Q: The target is the FDX-ACB domain of the phenylalanine--tRNA ligase beta subunit from Cupriavidus pinatubonensis: SKFPAAVRDLAVVVKQSVRVQDMLDSMRAALDKQGCGRFCQSLVLFDEFRPKAASAAIGADEKSLAFRVTLQDTGSTLQDETVDSAVRCMVDALGEAFQARLR

The starting minibinder is: NNRQRILSTELVQLTLEEGLETLRPHWKEEITEDTVIYQLTVEVRNKKTGYTYIYQLARVYPKDDKNISQKLADKVFSLIQ

Structure prediction before any mutation:
């Protein structure tokens, strides 16, 4: 495609027992439900942090995960509003399914 | 190199056991004065849905660590679960 990709990062905290594959599947499903699945060029886990001891920000039974989604339409430049809405749906899905919170 | 090939083979086996398919694993090695930095990029396909996701991970080890291959494989597997 000759149209630019939109890239967004999101970082969340979940219980360590939550499987990353389940999170990725949930975010992909949220994109599909929003009608944006066809724009998804990649969905990437690029950082994972598991603390050894609790802190104010993250409990000892939690982990922090960072994801990068790349969206691109072959027929147009995606508007920021469309991209931001899609990412919000992904974040909301993680909150509902896994009680994820933004970091 | 032989280490990268061993890591790729082990990762493929571990992910197949979870109903996943590993595609195009790529390992990048950077050697500094005291450490080796490994960067893994791997595509993992959910065989049920057909969707692929990318895992990008970096780990740092002492240069003389003889178990880097197994440690990286174990880490990636723990993340995929």
């Amino acid at each position: 495609s000759k149209f630019p990709a939109a890239v967004r990062d999101l970082a969340v905290v979940v219980k360590q027992s939550v499987r990353v594959q389940d999170m990725l599947d949930s975010m992909r499903a949220a994109l599909d439900k929003q009608g944006c699945g066809r724009f998804c060029q990649s969905l990437v886990l690029f950082d994972e942090f598991r603390p050894k001891a609790a802190s104010a920000a993250i409990g000892a039974d939690e982990k922090s995960l960072a994801f990068r989604v790349t969206l691109q339409d072959t027929g147009s430049t995606l508007q920021d509003e469309t991209v931001d809405s899609a990412v919000r749906c992904m974040v909301d899905a993680l909150g509902e399914a896994f009680q994820a919170r933004l970091r | 190199n032989n280490r990268q090939r061993i890591l790729s083979t082990e990762l493929v086996q571990l992910t197949l056991e979870e109903g996943l398919e590993t595609l195009r694993p790529h390992w990048k090695e950077e050697i500094t004065e005291d450490t080796v930095i490994y960067q893994l990029t791997v595509e993992v396909r959910n065989k049920k849905t057909g969707y692929t996701y990318i895992y990008q991970l970096a780990r740092v080890y002492p240069k003389d660590d003889k178990n880097i291959s197994q440690k990286l494989a174990d880490k990636v597997f723990s993340l995929i679960q």

Every structure and binding outcome here is predicted rather than measured. Is the target predicted to be bound less tightly after the binder edit Tyr51Gly?

A: Yes, far less tightly. Tyr51, on the binder's third strand, rests against target Arg28 and hydrogen-bonds to target Asp32. Glycine has no side chain to do either job, and the variant gets no reliable placement on the target.

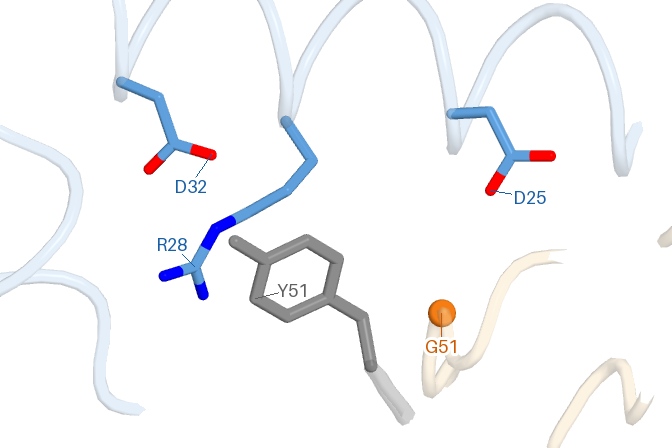
Tyr51Gly overlaid on the parent's pose, with the old side chain gray, the new residue orange, and target Asp25, Arg28 and Asp32 blue. In every panel, a dashed line is a polar contact in that particular model; a bond that most other predictions lack is treated as absent in the text.

Q: For predicted binding, is the Asn46Arg variant an upgrade or a downgrade?

A: An upgrade. Asn46, on the binder's second strand, hydrogen-bonds to target Asp25. Arginine makes this a salt bridge, and pairing opposite charges probably explains the gain. This variant becomes the parent sequence.

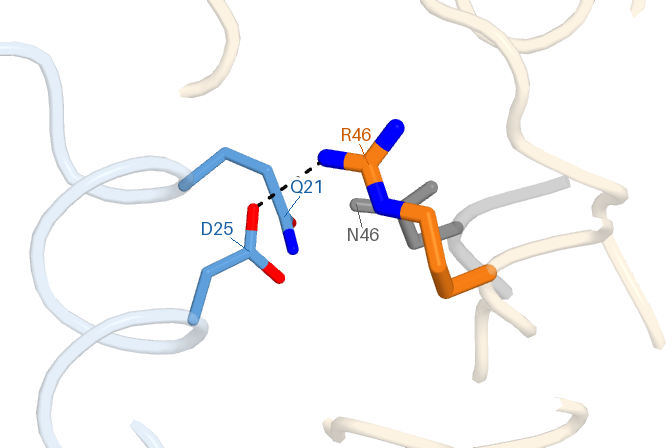
Asn46Arg with target Gln21 and Asp25.

Q: With Ile80Lys, is the binder expected to become less sticky toward the target?

A: Yes, much less sticky. Ile80, in a loop at the binder's end, only grazes target Arg19 and Gln21, yet lysine leaves no dependable pose. Such faint contacts do not explain so large a loss.

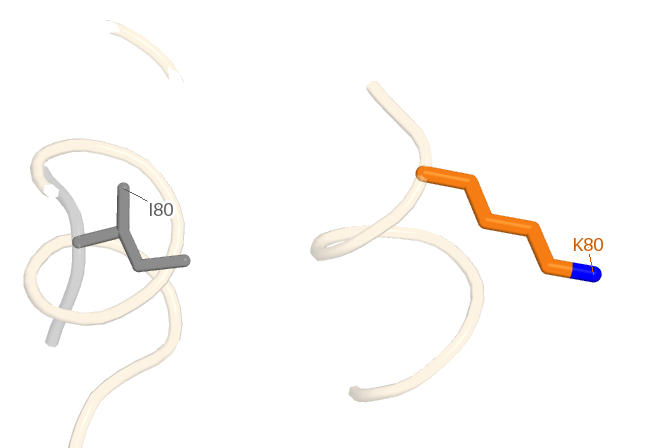
Ile80Lys overlaid on the parent's pose, with no target residue near enough to draw.

Q: Is the Trp27Glu variant expected to keep, gain or lose binding?

A: It is likely to gain binding. Neither residue makes lasting target contact from this spot in the binder's second helix, so the effect seems indirect. Binder Arg59 gains a salt bridge with target Glu48, while binder Leu57 and Leu79 settle against target Asp47 and Val20, respectively. These may outweigh binder Gln56's lost packing with target Val44 and Phe46. The edit joins Asn46Arg in the parent sequence.

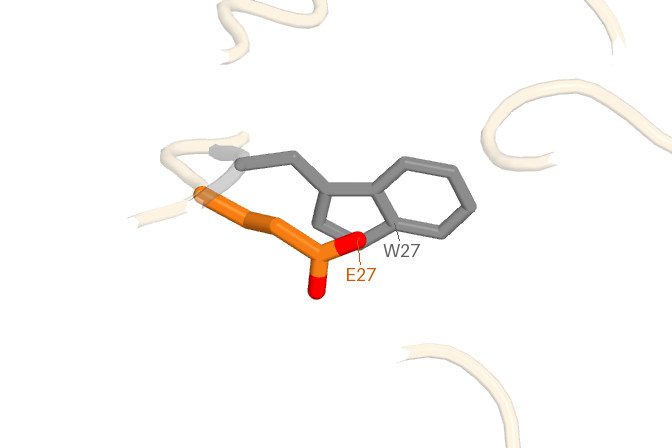
Trp27Glu, with no target residue near enough to draw.

Q: Is the computed effect of Leu79Phe on affinity positive, negative, or null?

A: Strongly negative. Leu79, in the binder's third helix, lies against target Val20 and Glu48. Phenylalanine holds neither contact, and binder Leu57 also leaves target Asp47. The larger, rigid ring may not fit where leucine does, so leucine stays.

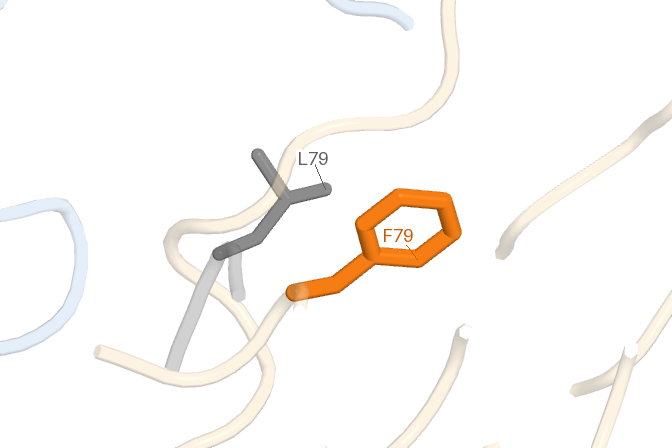
Leu79Phe, with the parent overlaid on the new pose and no target residue near enough to draw.

Q: Will the target be bound less tightly after Lys75Leu, according to the predictions?

A: Yes, far less tightly. Lys75, also in the binder's third helix, forms a salt bridge with target Glu48, though it sits near the like charge of target Arg50. Leucine merely brushes Glu48, and binder Leu79 loses its packing with target Val20 and Glu48. The bridge appears to be worth more than relief from any repulsion.

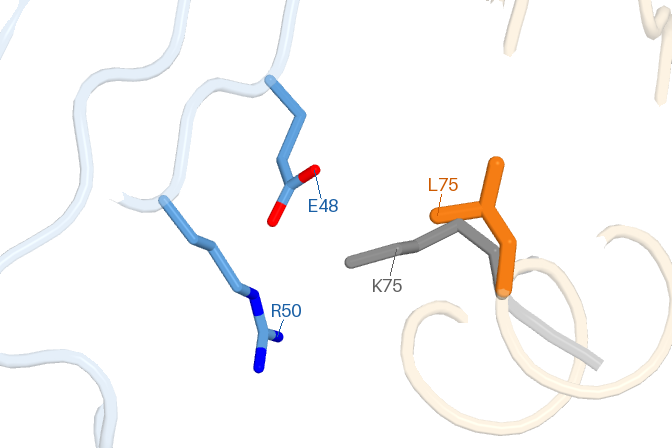
Lys75Leu with target Glu48 and Arg50.

Q: Is Leu20Glu an upgrade or a downgrade for modelled binding?

A: A large downgrade. Leu20, in the binder's first helix, leans on target Gln21, and with glutamate no convincing complex emerges. Putting a negative charge in place of a nonpolar side chain, close to target Asp25, may be the trouble.

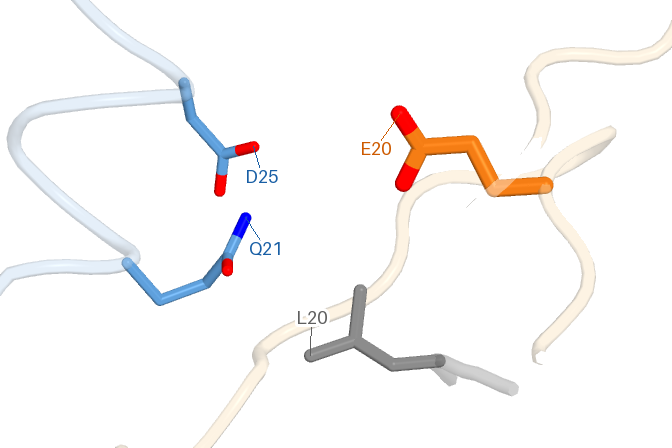
Leu20Glu overlaid on the parent's pose, with target Gln21 and Asp25.

Q: With Arg46Asn, does the binder become less sticky in the predictions?

A: Yes, much less sticky. Restoring asparagine turns the salt bridge with target Asp25 back into a hydrogen bond, and new packing of binder Tyr53 against that aspartate does not compensate. The edit and its reversal both point to the value of a positive charge here, and Arg46 stays.

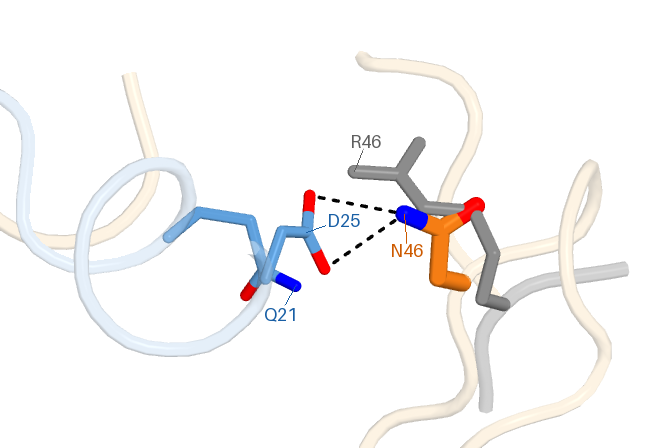
Arg46Asn with target Gln21 and Asp25.

Q: Should I expect the Ile54Val variant to keep, gain or lose binding?

A: It is likely to keep about the same binding. Ile54, on the binder's third strand, makes backbone hydrogen bonds with the backbone of target Leu43 and Leu45, and rests on target Val44. Valine preserves all of this, plausibly because it too is beta-branched and suits a strand. With no clear gain, the parent sequence retains isoleucine.

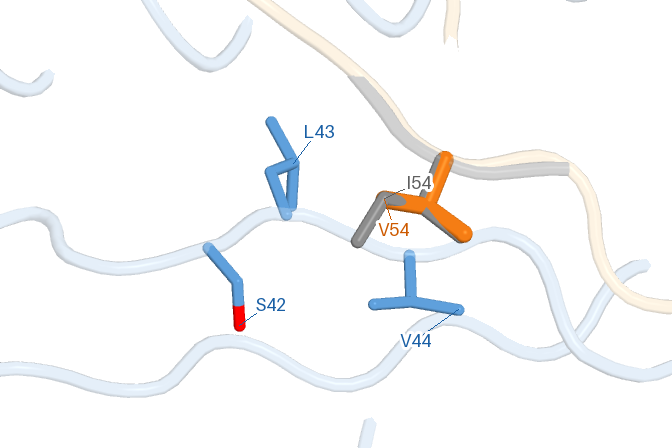
Ile54Val with target Ser42, Leu43 and Val44.

Q: Is the predicted effect of Tyr55Met on affinity positive, negative, or null?

A: Strongly negative. Tyr55, next along that strand, nestles against target Val20, Leu24 and Leu45 and hydrogen-bonds to target Gln21. The methionine variant cannot be placed with confidence. Methionine is hydrophobic, but it lacks the broad ring and hydroxyl that seem to suit this nonpolar patch with its polar edge.

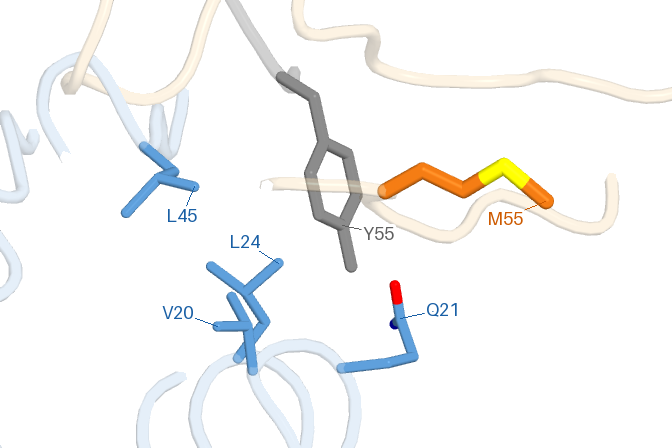
Tyr55Met overlaid on the parent's pose, with target Val20, Gln21, Leu24 and Leu45.

Q: Is the target expected to be bound less tightly after Tyr51Gln?

A: Yes, far less tightly. As with glycine, no trustworthy pose appears. Glutamine could in principle hydrogen-bond to target Asp32, so the result suggests that tyrosine's reach, or its flat ring against target Arg28, also matters.

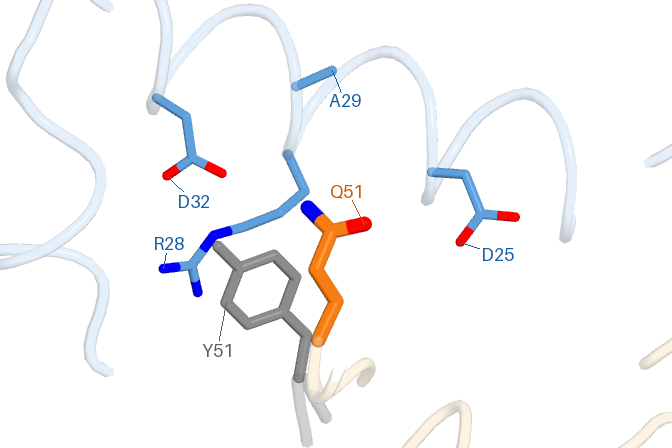
Tyr51Gln overlaid on the parent's pose, with target Asp25, Arg28, Ala29 and Asp32.

Q: For computed binding, is the Ile80Thr variant an upgrade or a downgrade?

A: A large downgrade. In the parent sequence, Ile80 now just skims target Gln21, and threonine has no persistent contact. The binder shifts: its Leu23 meets target Phe46, but its Leu20 loses packing with target Gln21 and its Tyr55 loses the hydrogen bond to that residue. Since lysine also fares badly, isoleucine may help support the binder's own fold.

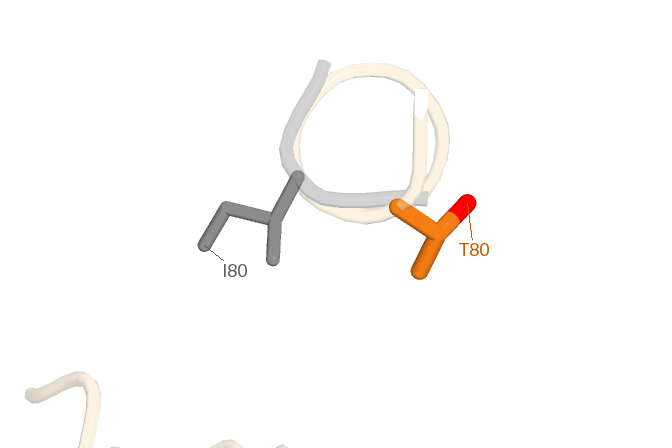
Ile80Thr, with the parent overlaid on the new pose and no target residue near enough to draw.

Q: Is Tyr53Asn predicted to make the binder less sticky toward the target?

A: Yes, much less sticky. Tyr53, on the binder's third strand, fits against target Leu24, Arg28 and Leu43 and hydrogen-bonds to target Asp25. Asparagine hydrogen-bonds to target Gln21 and Asp25, but keeps only the Leu24 packing. Although some contacts form elsewhere, binder Ile54 loses its backbone bond to target Leu43, and binder Arg59 its bridge to target Glu48. Polar contacts apparently cannot replace the ring's bulk.

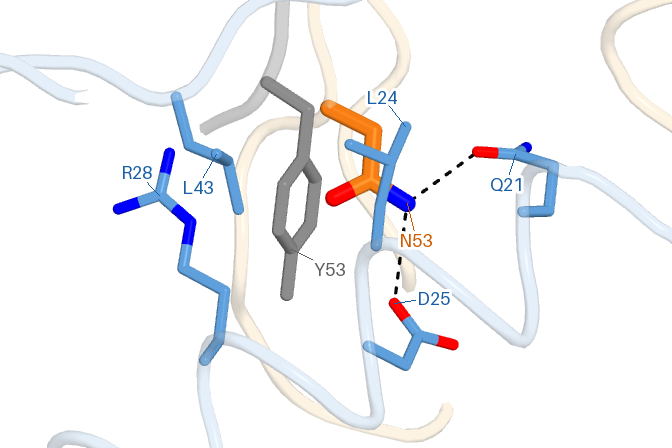
Tyr53Asn with target Gln21, Leu24, Asp25, Arg28 and Leu43.

Q: Is the Tyr55Ile variant expected to keep, gain or lose binding?

A: It is likely to lose a great deal. No reliable bound arrangement emerges. Isoleucine favors strands, but it probably cannot span target Val20, Leu24 and Leu45 as tyrosine does, and its side chain cannot hydrogen-bond to target Gln21.

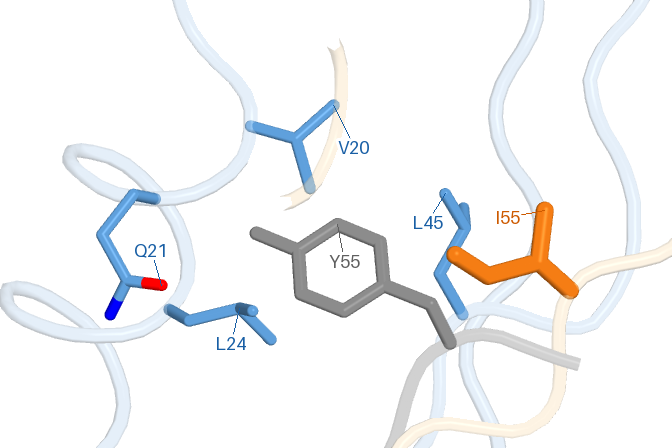
Tyr55Ile with target Val20, Gln21, Leu24 and Leu45.

Q: Is the modelled effect of Tyr55Ser on affinity positive, negative, or null?

A: Strongly negative. Of tyrosine's target partners, serine keeps only Leu45. Binder Ile54 also loses its backbone bond to target Leu43, and a new salt bridge from binder Arg5 to target Asp22 does not make up the difference. Taken with methionine and isoleucine, this suggests that neither a hydroxyl nor hydrophobicity alone is enough here.

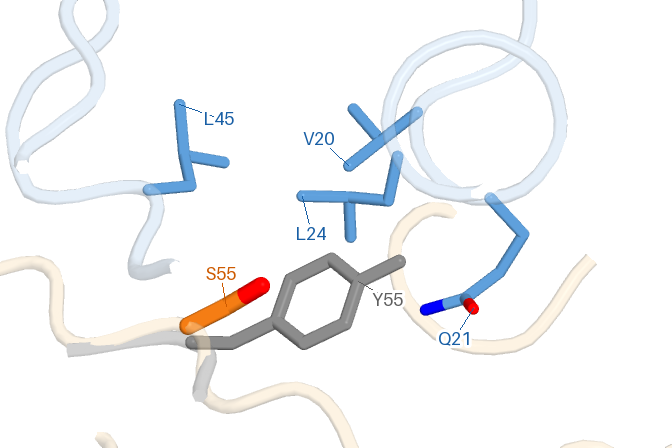
Tyr55Ser with target Val20, Gln21, Leu24 and Leu45.

Q: Will the target be bound less tightly after Gln4Tyr, going by the predictions?

A: No, more tightly. Gln4, on the binder's first strand, makes no lasting target contact, whereas tyrosine lies against target Gln21 and hydrogen-bonds to target Asp25. Binder Arg3 gains a salt bridge with target Asp22, though it nears the like charge of target Arg19, and binder Arg24 meets target Asp47. These additions seem to outweigh the losses, which include binder Leu20's contact with target Gln21 and binder Leu79's with target Val20. The edit is carried forward.

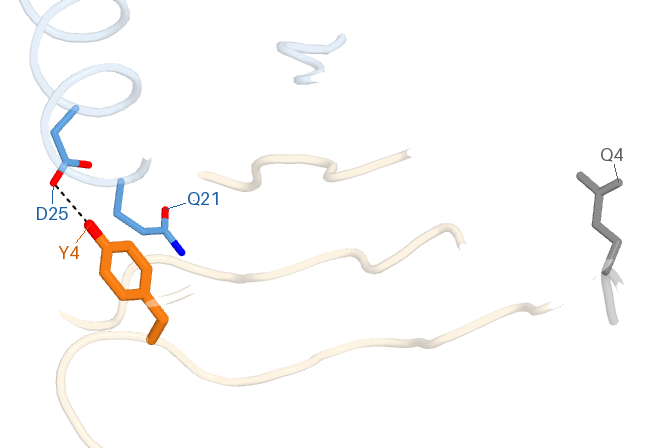
Gln4Tyr, with the parent overlaid on the new pose, beside target Gln21 and Asp25.

Q: Which design is best overall?

A: The one carrying Gln4Tyr + Trp27Glu + Asn46Arg. It is predicted to bind far better than the starting design, and its interface is modelled with confidence. Its sequence is: NNRYRILSTELVQLTLEEGLETLRPHEKEEITEDTVIYQLTVEVRRKKTGYTYIYQLARVYPKDDKNISQKLADKVFSLIQ

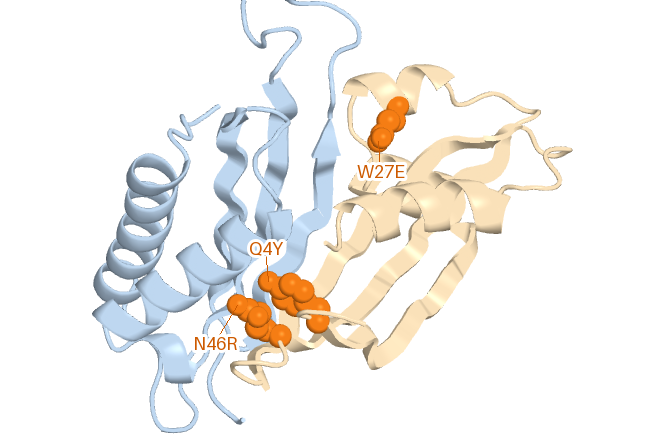
The whole final complex, with the target pale blue, the binder pale orange, and side chains that differ from the start as orange spheres.

Q: What does this target want from a binder?

A: The predictions favor a strand whose backbone, at binder positions 54 and 56, pairs with target Leu43 and Leu45. Isoleucine or valine serves at 54. That strand should carry tyrosines at 51, 53 and 55, which combine broad packing with hydrogen bonds to target Asp32, Asp25 and Gln21, respectively. Another tyrosine at binder position 4 extends this pattern to target Gln21 and Asp25.

Around that core, they favor positive side chains facing the target's acidic ones, most clearly binder Arg46 at target Asp25 and binder Lys75 at target Glu48. Binder Arg3, Arg24 and Arg59 also form salt bridges, though no variant tests them directly. Glutamate is preferred to tryptophan at binder position 27, apparently for indirect reasons.

They disfavor smaller, nonaromatic replacements for the third strand's tyrosines and neutral replacements for Arg46 or Lys75. Also best avoided in the binder are glutamate for Leu20, phenylalanine for Leu79, and polar or charged substitutes for Ile80, a position that seems to matter despite scarcely reaching the target.